Interface variants of a minibinder against SdhE

Target, the FAD assembly factor SdhE from Gammaproteobacteria: MLSESEFKRIRWACRRGMLELDLMMVPYVEDRFATLSEEDQHRFVRLLECEDTELFKWFLGKDSPEDPEHALIVNDIISYAKSK

Starting design, a 93-residue minibinder: QSVLARFGSPERFEALLEAVLGGPRGSPELRAEFIRRVRLVPREALPRLRDEMARLFLERFRVFAQGISEATVADFARRFAADFVENVVKPLQ

Structure prediction before any mutation:
Amino acid sequence: MLSESEFKRIRWACRRGMLELDLMMVPYVEDRFATLSEEDQHRFVRLLECEDTELFKWFLGKDSPEDPEHALIVNDIISYAKSK
Amino acid sequence: QSVLARFGSPERFEALLEAVLGGPRGSPELRAEFIRRVRLVPREALPRLRDEMARLFLERFRVFAQGISEATVADFARRFAADFVENVVKPLQ
């Protein structure tokens, strides 16, 4: 059986199960999360509490977060992917 | 032969994968099935599994990633597949 800690480790970067979201967020966590300010790291963790359907629309560029805290991190994730 | 065929169909593999990625939120039945099937994959076939998964992920992600280059999407897909094999598949075997 896969242990809870093994599932938790793979989930710390992408807690979704929607593959499209995980593909955007995992490279961000791997490459950029550790370089963020503590404040921005907390913003990222709070973003993870949003619904998958909201995150999906934001990363598609169909909509923008109403909460400016979410907008900061969503835009940073998208900008990182575009700068690669 | 495709390593992914060991999971049934591409659609079945995607369902199993999403259940595993969902952790506690994913279906326990699908996670258990994934674990059973991945344990039947020979260790020497894991590089092929990784490569096949990366191709699948690239296809899923390609239409989603507006404004992101094809090379970047391919890179993210390859990295995600490699990470999944190293940190999820290998520990299950």
């Amino acid at each position: 059986m896969l242990s809870e800690s093994e599932f938790k480790r793979i989930r710390w970067a992408c807690r979704r199960g929607m593959l499209e979201l995980d593909l955007m967020m995992v490279p961000y966590v791997e490459d950029r999360f550790a370089t963020l300010s503590e404040e921005d790291q907390h913003r990222f963790v709070r973003l993870l509490e949003c619904e998958d359907t909201e995150l999906f629309k934001w990363f598609l560029g169909k909509d923008s977060p109403e909460d400016p805290e979410h907008a900061l991190i969503v835009n940073d994730i998208i900008s990182y992917a575009k700068s690669k | 032969q495709s390593v992914l065929a060991r999971f049934g169909s591409p659609e079945r593999f995607e369902a199993l994968l999403e259940a595993v990625l969902g952790g506690p939120r994913g279906s326990p039945e699908l996670r258990a099935e994934f674990i059973r099937r991945v344990r039947l994959v020979p260790r020497e076939a894991l590089p092929r599994l990784r490569d096949e998964m990366a191709r699948l992920f690239l296809e899923r992600f390609r239409v989603f990633a507006q404004g992101i280059s094809e090379a970047t999407v391919a890179d993210f897909a390859r990295r995600f597949a490699a990470d999944f094999v190293e940190n999820v598949v290998k520990p299950l075997q």

The site on SdhE centred on a hydrophobic stretch formed by L19, L23, M24, V26 and P27, bordered by acidic E20, D22, E30 and D31. The target's R15–M18 loop and its C-terminal residues, including A81 and K84, extended this surface. The binder covered the centre with F57, F61, F76 and F80, while its helix 2 lay beside the target loop. All structures and binding outcomes described here are in silico predictions, not measurements.

The first mutant combined R39V and D75I. Binder R39, in helix 3, had no stable target contact, whereas D75, in helix 5, formed a salt bridge with target K84. The pair was predicted to impair binding severely, and the start remained the working design. The mutant could not be placed reliably on SdhE. Loss of the charge pair was a plausible cause, although the two mutations were not separated.

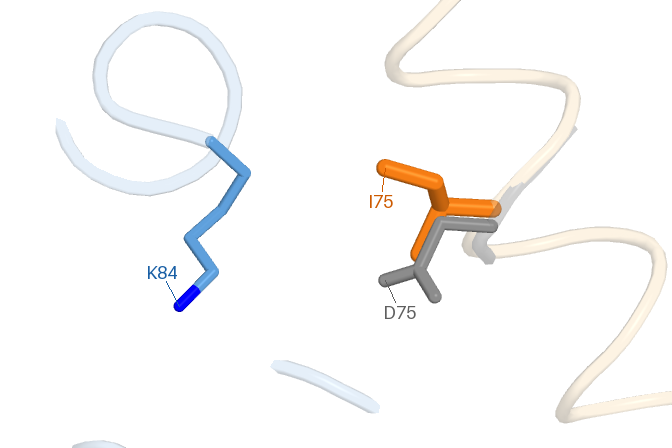
Binder D75I beside target K84, with the old side chain in gray, the new one in orange and the target in blue. In every panel, a dashed line is a polar contact in that particular model; the text follows the consensus of the predictions, so the two can differ.

R39K was paired with N87Q in helix 5, at two binder positions without persistent target contacts. Predicted binding was essentially unchanged, and neither mutation was kept. K39 stayed clear of the target, and Q87 only grazed target R11 and W12, consistent with conservative changes outside the main interface.

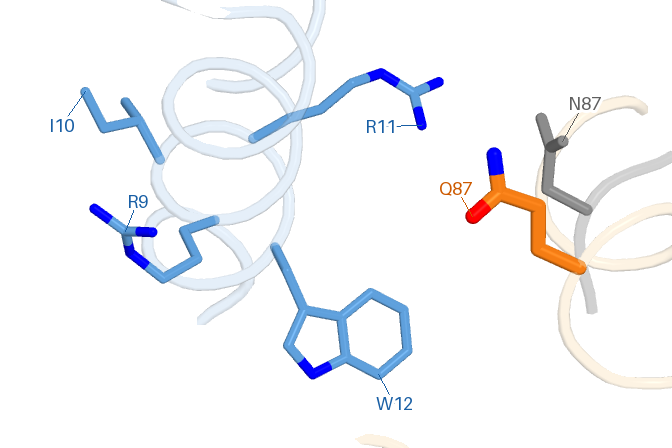
Binder N87Q with target R9, I10, R11 and W12.

R39E alone reversed the charge at the same non-contacting helix 3 position. Its predicted effect was neutral, so the working design was retained. E39 also made no lasting contact, suggesting that charge here mattered little to the target.

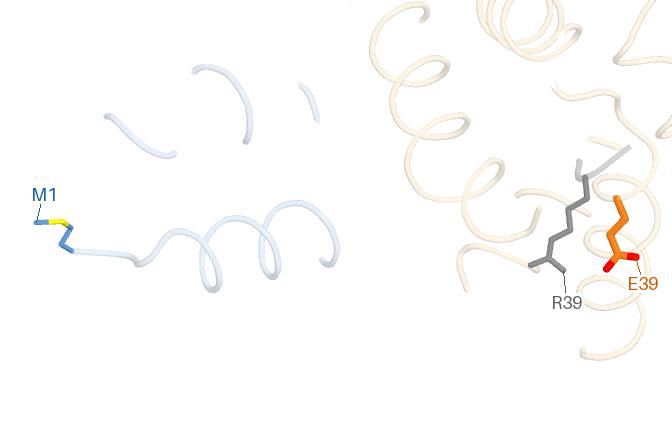
Binder R39E with target M1.

T72Q altered a helix 5 threonine that lay against target K84 and hydrogen-bonded to its backbone. The mutation was predicted to impair binding and was dropped. No dependable bound arrangement emerged, but the longer, more flexible glutamine may have been unable to reproduce threonine's hydrogen bond.

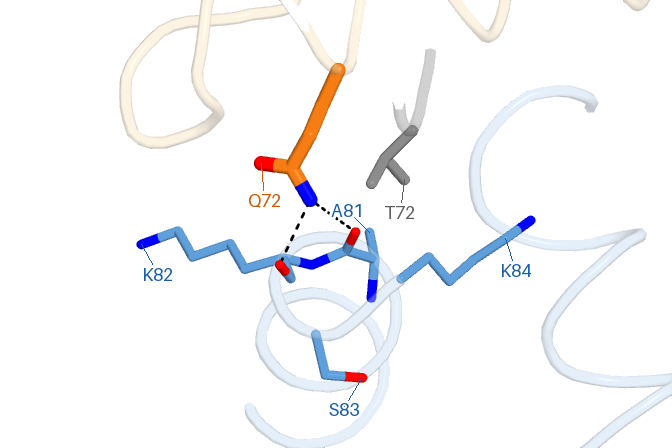
Binder T72Q with target A81, K82, S83 and K84.

G22Y and I35W introduced two aromatic side chains. Binder G22, in helix 2, had brushed target R16 and G17, while I35, in helix 3, had no regular target partner. A large impairment of binding was predicted, and the complex was poorly defined. Tyrosine may have crowded the target loop, or tryptophan may have disturbed the binder's own packing.

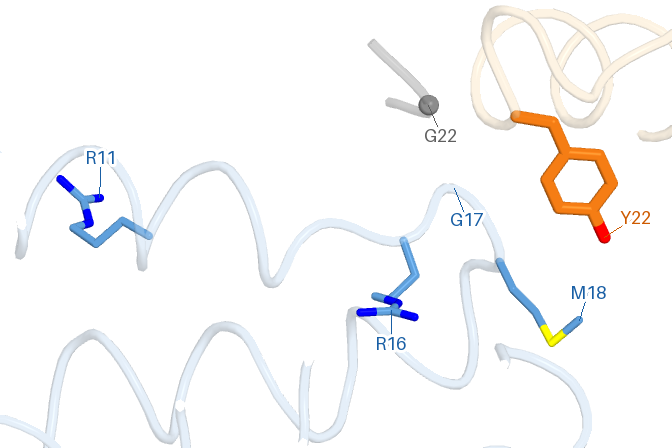
Binder G22Y with target R11, R16, G17 and M18.

The next mutant carried L21S and R79E. Binder L21, in helix 2, lightly touched target G17 and D22. R79, in helix 5, formed salt bridges with target E30 and D31 and lay near K84. These mutations were predicted to impair binding strongly, leaving no credible placement. Glutamate facing two target carboxylates would probably be repelled, though losing the leucine could also have contributed.

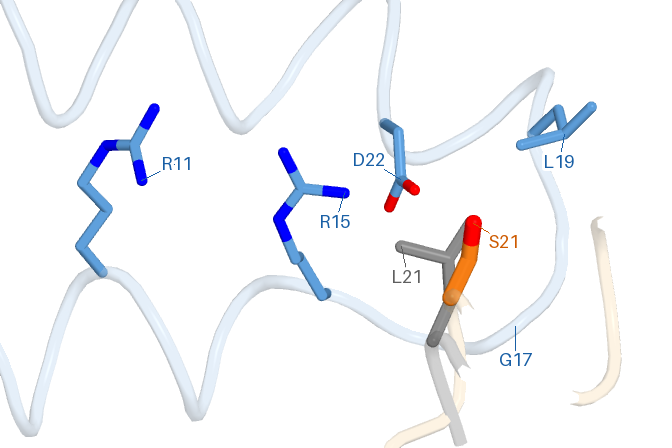
Binder L21S with target R11, R15, G17, L19 and D22.

D75F placed an aromatic ring where the binder's aspartate had paired with target K84. It was predicted to impair binding severely, and the bound position could not be established. Both mutants with a hydrophobic residue at position 75 had now fared poorly, suggesting that an acid suited the neighbouring target lysine.

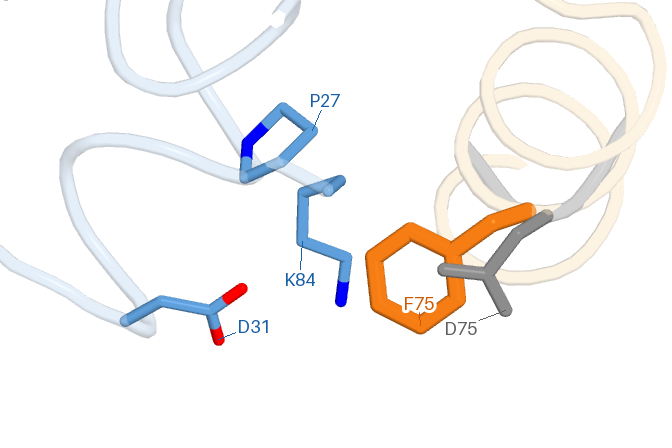
Binder D75F, overlaid on the working design's pose, with target P27, D31 and K84.

F80T replaced a helix 5 ring that rested on target L19, D22, L23 and V26. Predicted binding was impaired, and the binder's position became uncertain. A small, polar threonine probably could not cover this largely hydrophobic patch as phenylalanine had.

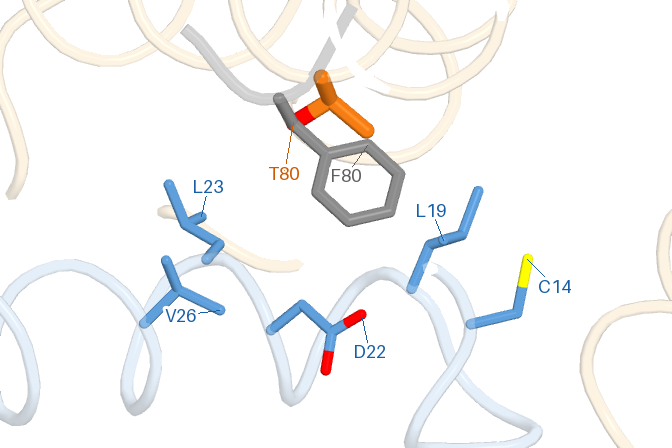
Binder F80T with target C14, L19, D22, L23 and V26.

Q66R added a positive charge at a binder loop position that had made only glancing contact with target K82. Predicted binding stayed about the same, and the mutation was not adopted. R66 found no consistent partner, and the glutamine it replaced had apparently contributed little in this design.

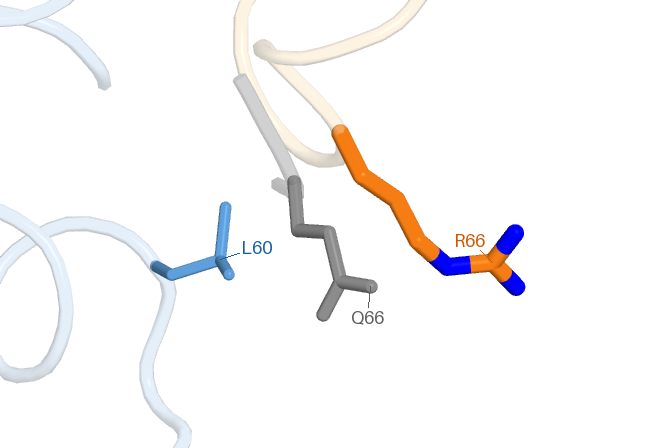
Binder Q66R with target L60.

F64I was combined with A77P. Binder F64, in a loop, lay against target E20, F56, F59 and L60, while A77, in helix 5, just reached target L23. The combination was predicted to impair binding, so the start was still the working design. No trustworthy complex was obtained. Isoleucine may have filled the aromatic patch less well, or proline may have distorted helix 5.

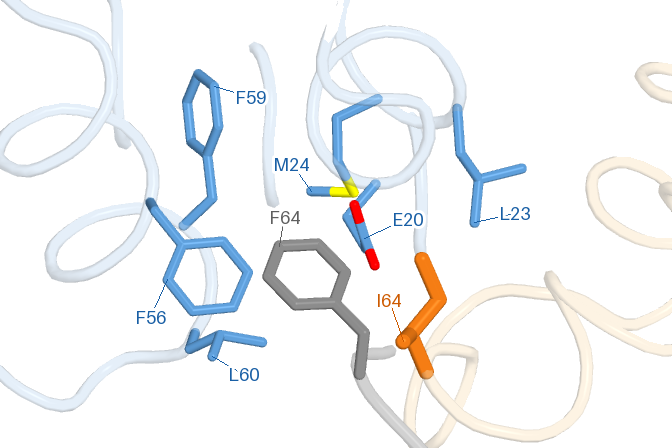
Binder F64I with target E20, L23, M24, F56, F59 and L60.

E14F and L17Y put aromatic rings on successive turns of helix 2. Binder E14 had no sustained target contact, and L17 rested on target L19. The pair was predicted to improve binding greatly, and this mutant became the working design. F14 now met target L19, while Y17 covered target G17 and L19 and hydrogen-bonded to D22. Binder L21 also settled onto target G17, although F57 lost target L23 and R79 lost its salt bridge to target E30. Broader burial around target L19 was a likely explanation, but neither mutation could be credited alone.

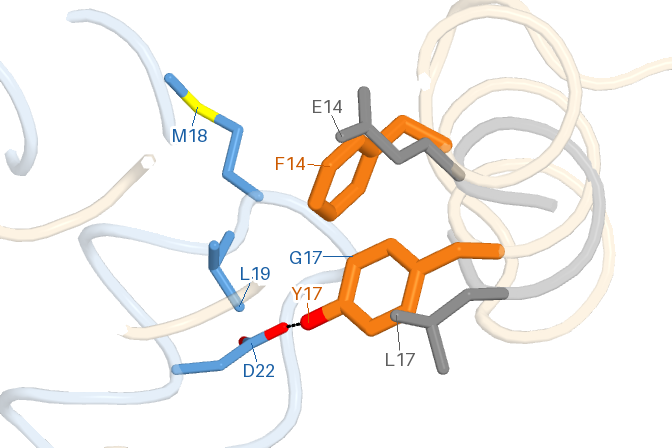
Binder L17Y and E14F with target G17, M18, L19 and D22.

F61M and I68S changed two binder loop residues. In the working design, F61 contacted target E20, L23 and M24, and I68 contacted target M24 and A81. Binding was predicted to be much impaired, and both mutations were discarded. The complex was ill-defined, perhaps because flexible methionine and small, polar serine together left target M24 poorly covered.

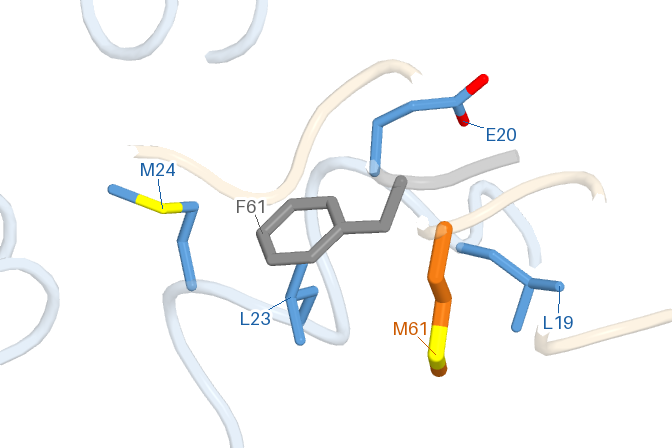
Binder F61M with target L19, E20, L23 and M24.

F14H and F76L replaced rings in helices 2 and 5. Binder F14 had sat on target L19, and F76 on target P27, A81 and K84. The mutant was predicted to impair binding strongly. H14 scarcely reached target L19, and L76 touched target L23 and P27 but no longer A81 or K84. Binder Y17 lost its hydrogen bond and F61 lost target E20 and M24, although E18 gained contact with the target loop and R60 paired with target E20. Reduced hydrophobic coverage at either mutated position could have been responsible.

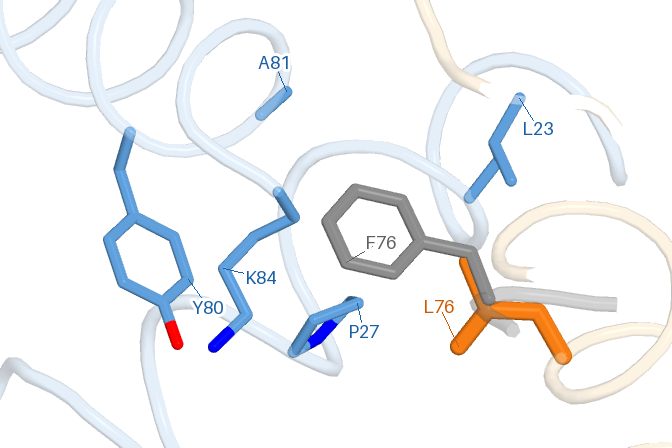
Binder F76L with target L23, P27, Y80, A81 and K84.

F76V was then paired with D83S, also in helix 5. Binder F76 spanned target P27, A81 and K84, while D83 formed a salt bridge with target R15 and lay near the like-charged E30. A severe impairment of binding was predicted, with no reliable placement. Valine may have been too short to replace the ring, and serine could not supply the charge pair.

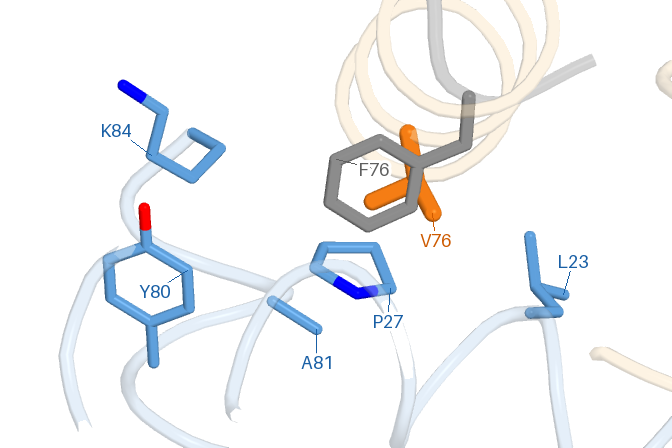
Binder F76V with target L23, P27, Y80, A81 and K84.

L21R exchanged the helix 2 leucine lying on target G17 for a long, basic side chain. It was predicted to impair binding and was not kept. R21 pressed against target R15, bringing two positive charges together, while binder R60 gained a salt bridge with target E20. Repulsion may have contributed, as may the loss of leucine's nonpolar contact with the loop.

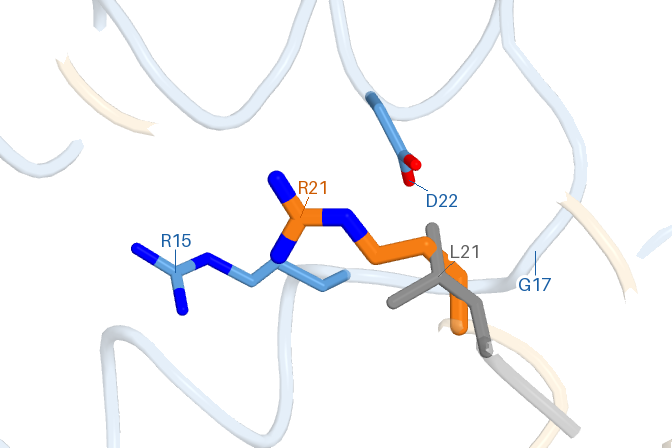
Binder L21R with target R15, G17 and D22.

Y17F removed the hydroxyl from the binder tyrosine that covered target G17 and L19 and hydrogen-bonded to D22. The mutation was predicted to improve binding and was carried into the working design. F17 retained only the contact with target G17. Elsewhere, binder R25 formed a salt bridge with target D52, and R62 and V63 engaged target E20, while R60 lost target L19 and F64 lost target E20 and F56. The hydrogen bond was apparently dispensable. The local contacts did not explain the gain, which may have come from these wider adjustments.

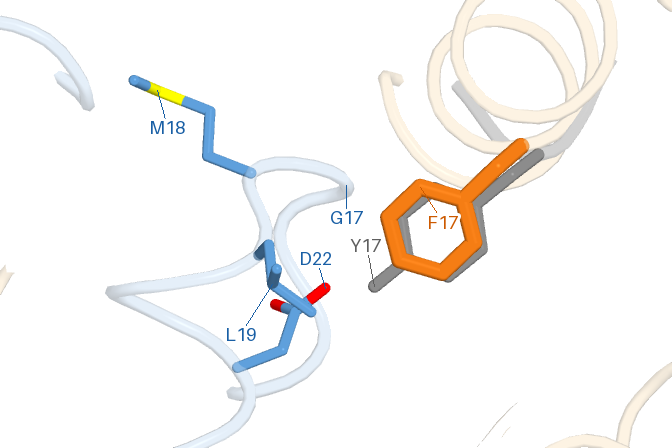
Binder Y17F with target G17, M18, L19 and D22.

L21R and F80T were next made together. Binder L21 lay on target G17, and F80 on target D22, L23 and V26. Predicted binding was greatly impaired, and the binder shifted on the target. R21 now paired with target D22 and hydrogen-bonded to the backbone of R16, while T80 only skimmed target L19. Binder R60 gained target E20 and F61 traded target M24 for L19, but F17 and R25 lost their partners. The new polar contacts seemingly could not replace nonpolar packing, in line with the earlier results for each mutation alone.

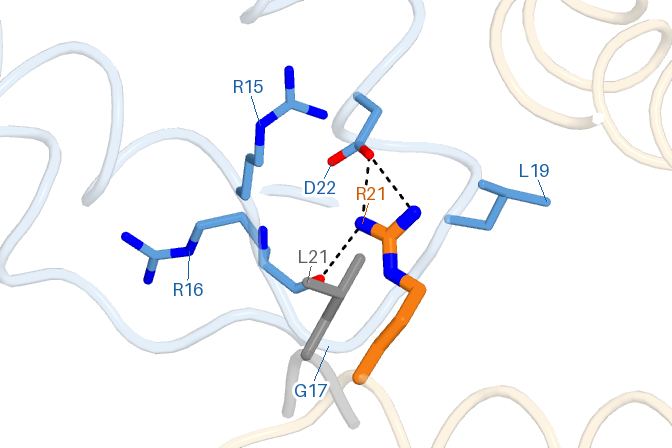
Binder L21R with target R15, R16, G17, L19 and D22.

R25E and R62N altered two binder loop arginines. R25 had formed a salt bridge with target D52, and R62 lay against target E20, with a backbone hydrogen bond to it. The pair was predicted to impair binding severely and was rejected. No convincing complex resulted. Removing positive charge beside two target acids, and adding a negative one near D52, was a likely cause, though the individual effects were unresolved.

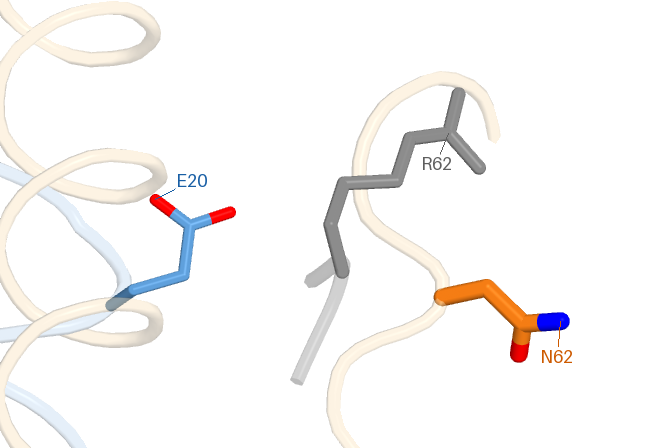
Binder R62N, overlaid on the working design's pose, with target E20.

The best design overall was the Y17F mutant, which differed from the start by E14F and L17F. It was predicted to bind far better than the start, with a confidently modelled interface.

Final design: QSVLARFGSPERFFALFEAVLGGPRGSPELRAEFIRRVRLVPREALPRLRDEMARLFLERFRVFAQGISEATVADFARRFAADFVENVVKPLQ

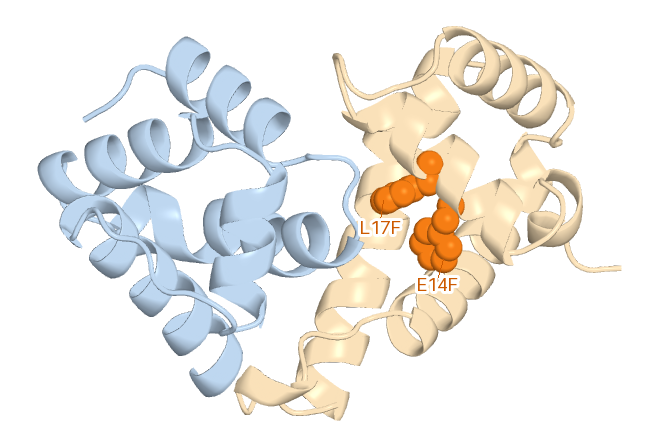
The final complex, with the target in pale blue, the binder in pale orange and the side chains introduced by E14F and L17F as orange spheres.

The predictions favored broad nonpolar coverage of SdhE from G17 to P27. On binder helix 2, this meant aromatic rings at positions 14 and 17, with phenylalanine preferred to tyrosine at 17, and leucine at 21. F80 suited the central patch. F61, I68 and F76 also appeared to carry the interface, although they were changed only in double mutants. Around this core, the predictions favored T72 and an acidic D75 near target K84. Paired mutations also supported keeping R25, R79 and D83 opposite target D52, D31 and R15, respectively. The changes to avoid were smaller or polar replacements for the interface phenylalanines, arginine at 21, hydrophobic residues at 75 and, more tentatively, bulk at 22, proline in helix 5 and acids facing the target's acidic rim.